Researcher: The target is a STAS domain-containing protein from Streptomyces, possibly one domain of it: MPDFTVTAVHHLDGTVIAVTGELDIRTCPRVEEATAVLPVGNKTLHLDLSGVSFMDSMGLNLLLRLRNRIHGSGGHLVLAGVQAQPCAVLRLTEAHALFDITCTTDGLIGSAH

The starting design is a 68-residue minibinder: SPPVTLESVLYRIRFLLLLLSLFKYFGGNLPKEVIKIEEEFIKSKPRTKEEVQKYIDKLNEVKEELNQ

Predicted complex (target, then binder):
């Protein structure tokens, strides 16, 4: 059974949500649920993706929806620890230009092993 | 080159969908011809429907050749 975890830590000035596993149609709803209950007044959501080895278009759509919701309420979304494959997805679509992001590597989807 | 817009991201997602389907079909080992097209796509930064469709067509041509 593949492990997928979502954990949240709330601070006075923001929230850190750490995700481990793959972001696809099976798992994105769990991240969406974890972010839906964010306390009123949080200004920054740090999404720690250092445990995410794979992301498809459902994962990308999740990130775009999160960005729209967080920015629409006056907050800020930061993507941290982005691994090679998810970084390649973001770069290929140029969606990385829409996020405050840190990638751990640069690479192609075709050569991400 | 034109600025990044949501519309341009949505067109590029069409290329992403096809590329990921090939990635799964080949068990995570894309043929060199497909990787070359991915490299060209990233370097050329297609952002219009027509520009992105050109690269989608290239992937489909390679997909047909590999199925022969």
């Amino acid at each position: 059974m593949p492990d997928f975890t979502v954990t949240a830590v709330h601070h006075l000035d923001g929230t850190v949500i750490a995700v481990t596993g793959e972001l696809d149609i099976r798992t994105c709803p769990r991240v969406e649920e974890a972010t839906a209950v964010l306390p009123v007044g949080n200004k920054t959501l740090h999404l720690d993706l250092s445990g995410v080895s794979f992301m498809d278009s459902m994962g990308l759509n999740l990130l775009l929806r999160l960005r729209n919701r967080i920015h629409g309420s006056g907050g800020h979304l930061v993507l941290a620890g982005v691994q090679a494959q998810p970084c390649a997805v973001l770069r290929l679509t140029e969606a990385h230009a829409l996020f405050d992001i840190t990638c751990t590597t640069d690479g192609l989807i075709g050569s991400a092993h | 080159s034109p600025p990044v817009t949501l519309e341009s991201v949505l067109y590029r997602i069409r290329f992403l969908l096809l590329l990921l389907s090939l990635f799964k079909y080949f068990g995570g080992n894309l043929p060199k011809e497909v990787i070359k097209i991915e490299e060209e796509f990233i370097k050329s930064k297609p952002r219009t429907k027509e520009e992105v469709q050109k690269y989608i067509d290239k992937l489909n041509e390679v997909k047909e050749e590999l199925n022969q």

Where do they meet?

Modeller: The binder's first helix lies across target S57, L60, V89, L92 and T93. Its second helix reaches L92 and the target loop carrying L108, I109 and G110, while binder R12 and R47 pair with target E94. All structures and binding effects here are computed, not measured.

Researcher: Does E38M favour binding or disfavour it?

Modeller: It strongly disfavours it, by prediction, and is set aside. E38, in the second helix, rests against target L108 and I109 and hydrogen-bonds to the backbone of I109 and G110. Methionine has no carboxylate to make those bonds, and the mutant cannot be placed reliably on the target.

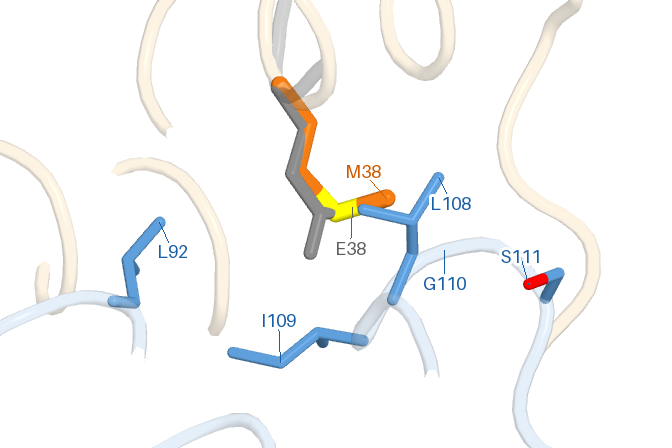
Binder edit E38M, overlaid on the earlier pose near target L108, I109 and G110, with the old side chain gray, the new one orange and target residues blue. Throughout, dashed lines are the polar contacts of just the one model drawn; the text goes by what most predictions agree on, which may be fewer bonds.

Researcher: Would you keep the R47K mutant or drop it?

Modeller: Drop it; predicted binding suffers. R47 forms its salt bridge to target E94 from a binder loop. Lysine keeps the charge, yet the binding pose becomes uncertain, so arginine's longer reach or broader hydrogen-bonding group may matter.

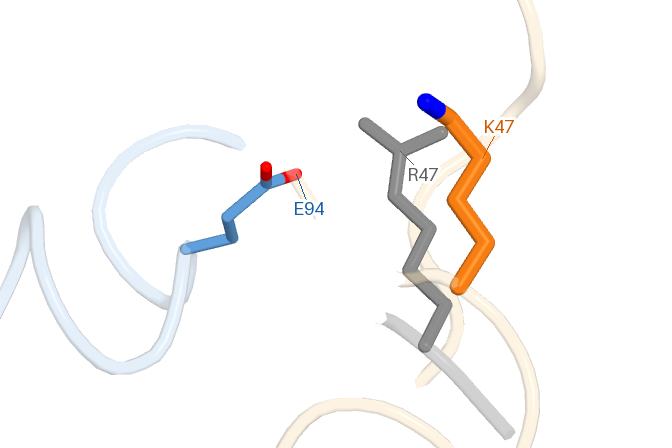
Binder edit R47K with target E94.

Researcher: Say what R47W does to the interaction with the target.

Modeller: It is predicted to loosen it greatly, so arginine stays. Tryptophan puts a bulky, uncharged ring where the partner of target E94 was, and no dependable pose emerges. Losing the salt bridge is a plausible cause.

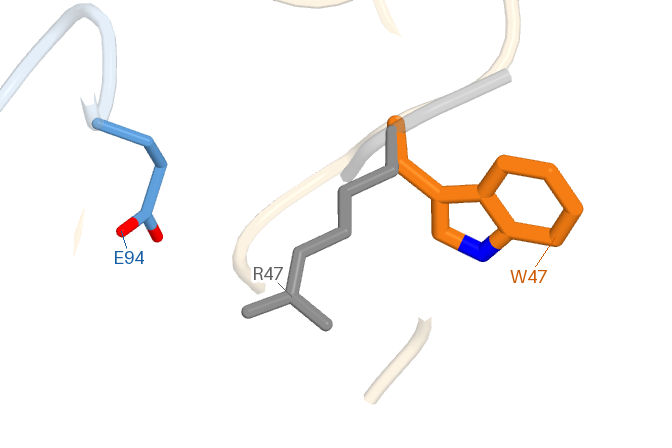
Binder edit R47W with target E94.

Researcher: How would I42K change the interaction?

Modeller: It is expected to strengthen it greatly, and this mutant becomes the reference. I42, in the second helix, makes nonpolar contact with target L92 and L108. Lysine instead forms a salt bridge with target D106 and hydrogen-bonds to the backbone of D106 and G107, which probably outweighs sitting near the positive charge of target R91.

The first helix also adjusts: binder L6 gains target L64, V9 gains L98, and L16 trades L92 for S57.

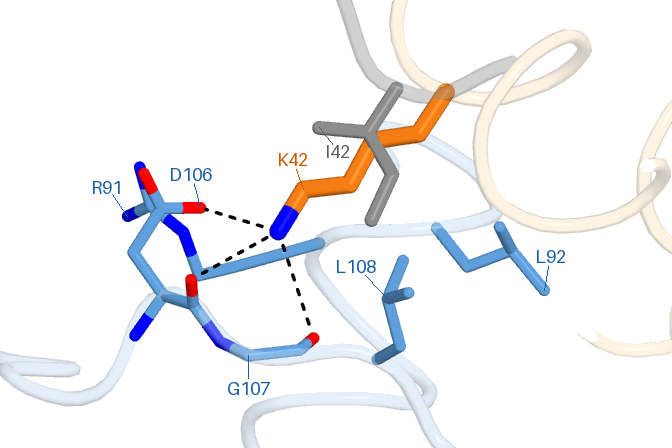
Binder edit I42K with target R91, L92, D106, G107 and L108.

Researcher: Does E38T favour binding or disfavour it?

Modeller: It heavily disfavours predicted binding and is dropped. Threonine can hydrogen-bond, but it is short and neutral, and probably cannot reach the backbone of target I109 and G110 as glutamate does. The mutant's placement is unreliable.

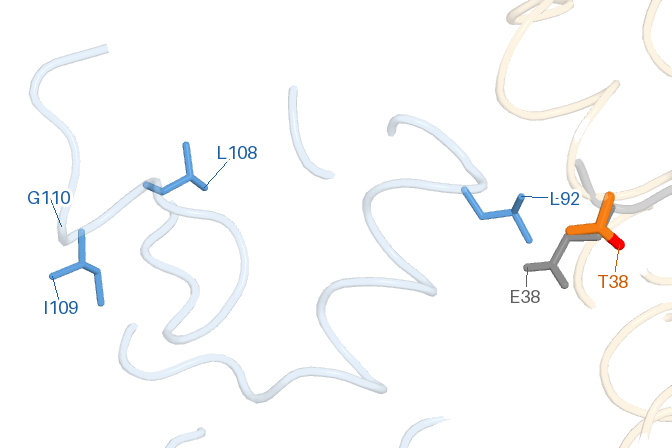
Binder edit E38T with target L92, L108, I109 and G110.

Researcher: Would you keep L19Y or drop it?

Modeller: Drop it; predicted binding suffers badly. L19, in the first helix, lies against target I109. Tyrosine's larger, hydroxyl-tipped ring may not fit there, though without a trustworthy pose that remains an inference.

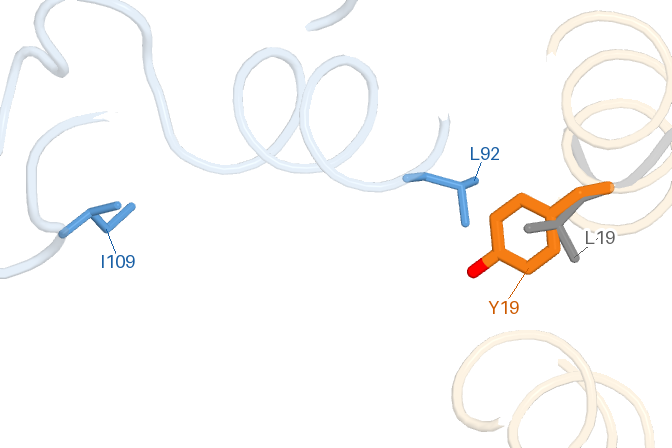
Binder edit L19Y with target L92 and I109.

Researcher: Say what F41A does to the interaction.

Modeller: It loosens the modelled interaction sharply, so phenylalanine stays. F41 covers target L92 from the second helix. Alanine removes the ring, and no convincing pose remains. The gap could uncover L92, unsettle the binder's own helices, or both.

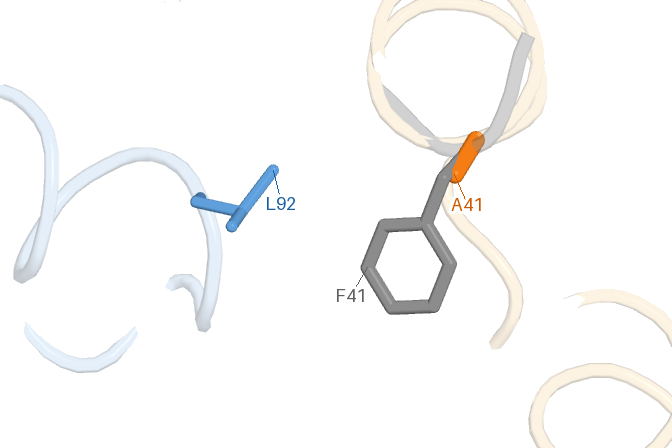
Binder edit F41A, overlaid on the earlier pose beside target L92.

Researcher: How would E38D change the interaction?

Modeller: It is predicted to weaken it greatly, and is rejected. Aspartate keeps the negative charge but is one carbon shorter, and the pose is again in doubt. Together with methionine and threonine, this suggests that position 38 needs both length and a carboxylate to hold the backbone of target I109 and G110.

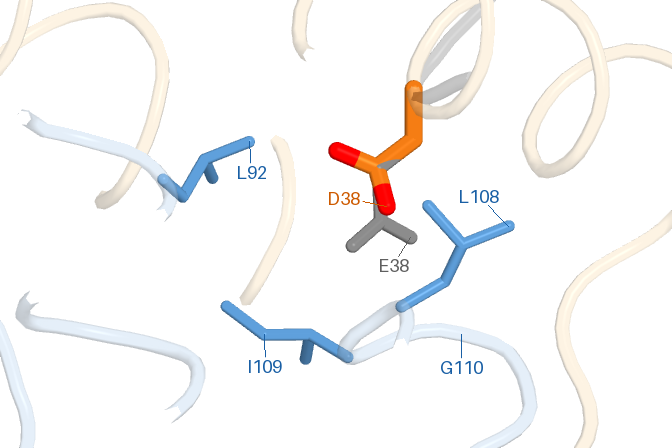
Binder edit E38D, overlaid on the earlier pose near target L108, I109 and G110.

Researcher: Does L6F favour binding or disfavour it?

Modeller: It disfavours it in the prediction, so leucine stays. L6, early in the first helix, touches target L64. Phenylalanine keeps that contact and adds target L98, while binder K42 is no longer close to target R91. Both changes look helpful, so the contacts don't explain the loss.

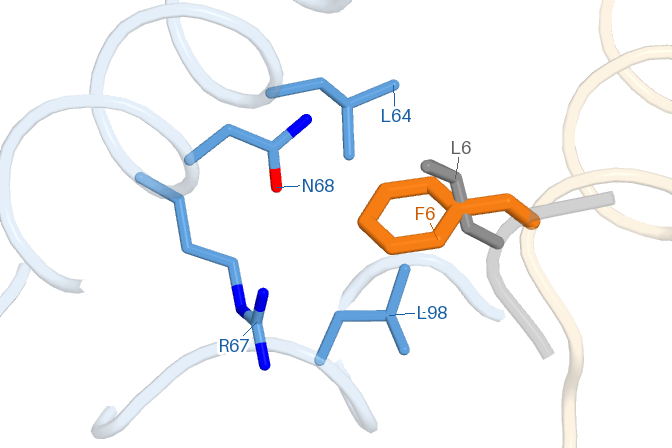
Binder edit L6F with target L64, R67, N68 and L98.

Researcher: Would you keep R47I or drop it?

Modeller: Drop it; predicted binding falls steeply. Isoleucine makes no lasting contact with the target, and binder R12 loses its salt bridge as well, leaving target E94 without either partner. Binder K42's separation from target R91 evidently doesn't compensate. All the replacements suggest that E94 is best served by arginine here.

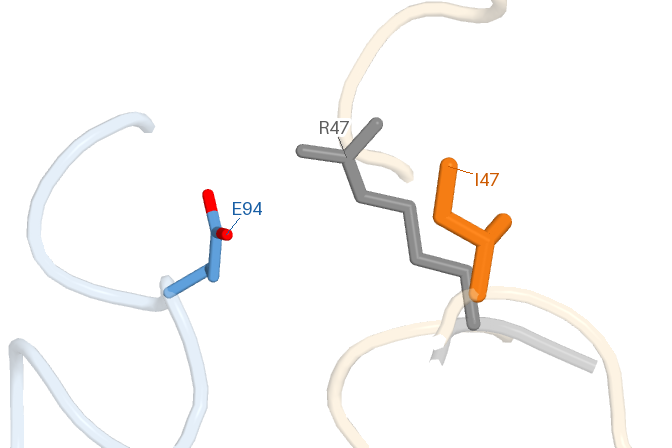
Binder edit R47I with target E94.

Researcher: Say what L10Q does to the interaction.

Modeller: It tightens the predicted interaction, and the mutant, still carrying I42K, becomes the reference. L10, in the first helix, only grazes target N61 and L64. Glutamine holds no consistent contact, although binder I13 now meets target T93. A polar residue may suit this partly exposed edge, but no direct contact explains the gain.

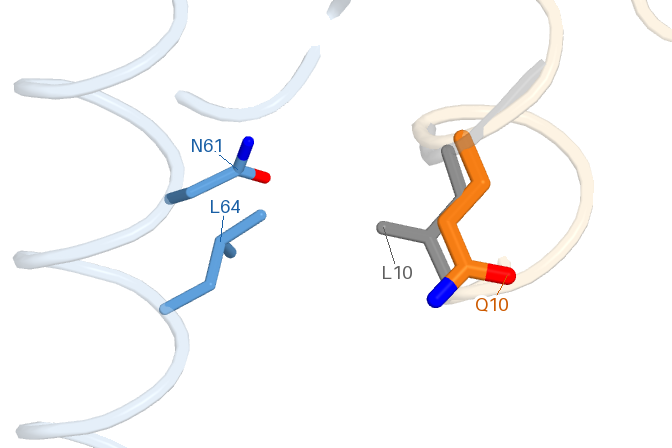
Binder edit L10Q with target N61 and L64.

Researcher: How would L17D change the interaction?

Modeller: It is expected to strengthen it, so L17D joins I42K and L10Q in the reference. In the first helix, leucine merely brushes target S57, whereas aspartate hydrogen-bonds to it. Giving that serine a polar partner seems worth more than the hydrogen bond binder K42 loses to the backbone of target D106.

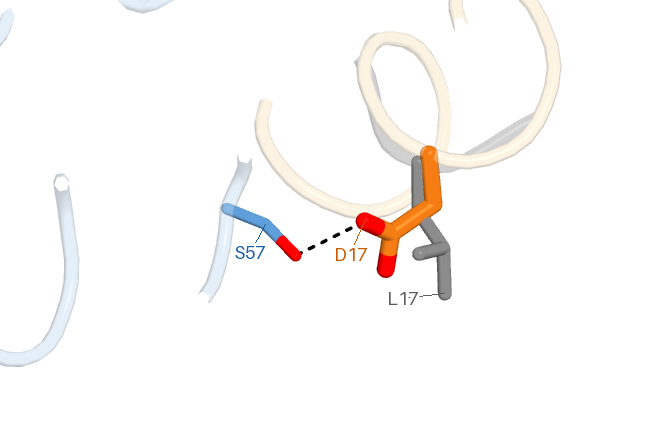
Binder edit L17D with target S57.

Researcher: Does I35Y favour binding or disfavour it?

Modeller: Neither, the prediction suggests, so the reference keeps isoleucine. I35, in the second helix, touches target G110, and tyrosine also reaches L108. Binder F23 gains contact with G110, but binder L30 loses it and E38 loses its hydrogen bond to that backbone. The gains and losses may cancel.

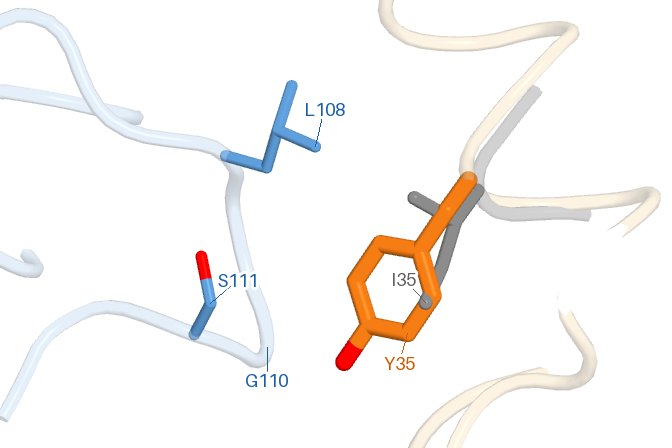
Binder edit I35Y with target L108, G110 and S111.

Researcher: Would you keep E39T or drop it?

Modeller: Either way; predicted binding hardly shifts, and the reference keeps glutamate. E39, in the second helix, leans on target L108. The shorter threonine only skims it, but binder K42 picks up contact with L108, perhaps making up the difference.

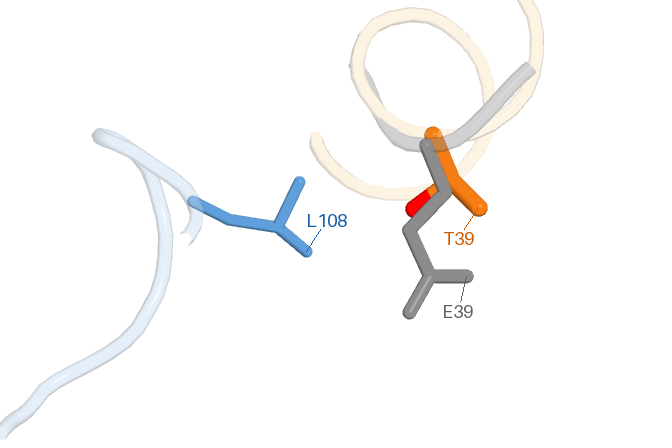
Binder edit E39T with target L108.

Researcher: Say what R12L does to the interaction.

Modeller: It loosens it in the model, so arginine stays. From the first helix, R12 forms a salt bridge with target E94 and hydrogen-bonds to the backbone of L92 and T93. Leucine still touches T93 and E94 but makes none of those polar links, which probably explains the decline. Binder R47 gains packing against E94, while L6 loses target L64.

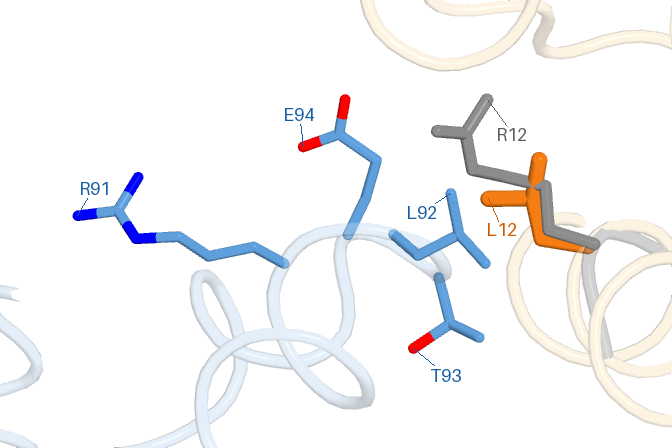
Binder edit R12L with target R91, L92, T93 and E94.

Researcher: How would F23I change the interaction?

Modeller: It likely wouldn't change predicted binding, and the edit is not carried forward. F23, in the first helix, sits against target I109. Isoleucine keeps that contact and adds G110, while binder Q10 gains a hydrogen bond to target N61. An aromatic ring appears unnecessary here.

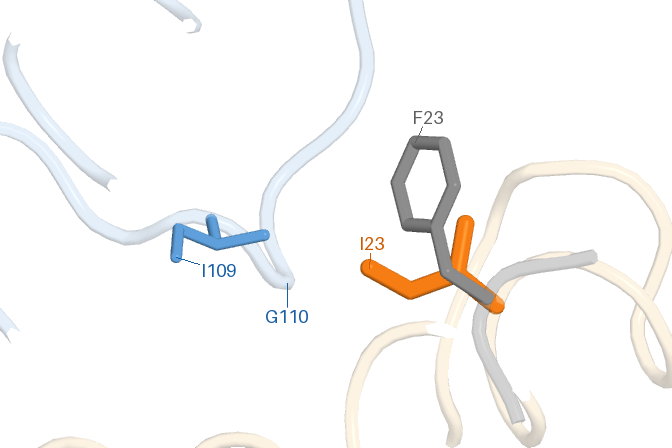
Binder edit F23I with target I109 and G110.

Researcher: Which design is best overall?

Modeller: The one carrying L10Q, L17D and I42K. It has a confidently modelled interface and is predicted to bind far better than the start: SPPVTLESVQYRIRFLDLLLSLFKYFGGNLPKEVIKIEEEFKKSKPRTKEEVQKYIDKLNEVKEELNQ

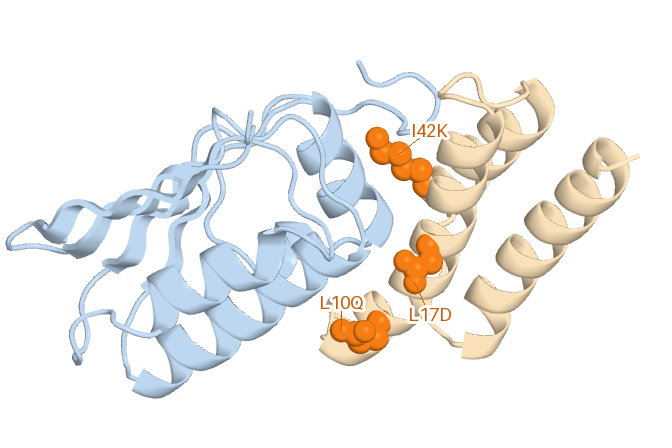
The final complex, with the target pale blue, the binder pale orange and the side chains that differ from the start as orange spheres.

Researcher: What does this target want from a binder?

Modeller: The predictions favour a nonpolar centre with precisely placed polar anchors. In the centre, keep binder F41 against target L92 and L19 against I109. Binder I13, F15, L16 and L20 also line that surface, though no mutant tests them.

For anchors, they favour glutamate at binder position 38 for the backbone of target I109 and G110, and arginines at 12 and 47 for target E94. They prefer lysine at 42, facing target D106 and G107, aspartate at 17, facing S57, and glutamine over leucine at 10. Binder positions 23, 35 and 39 tolerate the replacements tried.

They argue against removing the ring at 41, putting aromatic bulk at 6 or 19, and making the anchors nonpolar. Even charge-preserving swaps at 38 and 47 cost predicted binding, so side-chain reach and shape appear to matter alongside charge.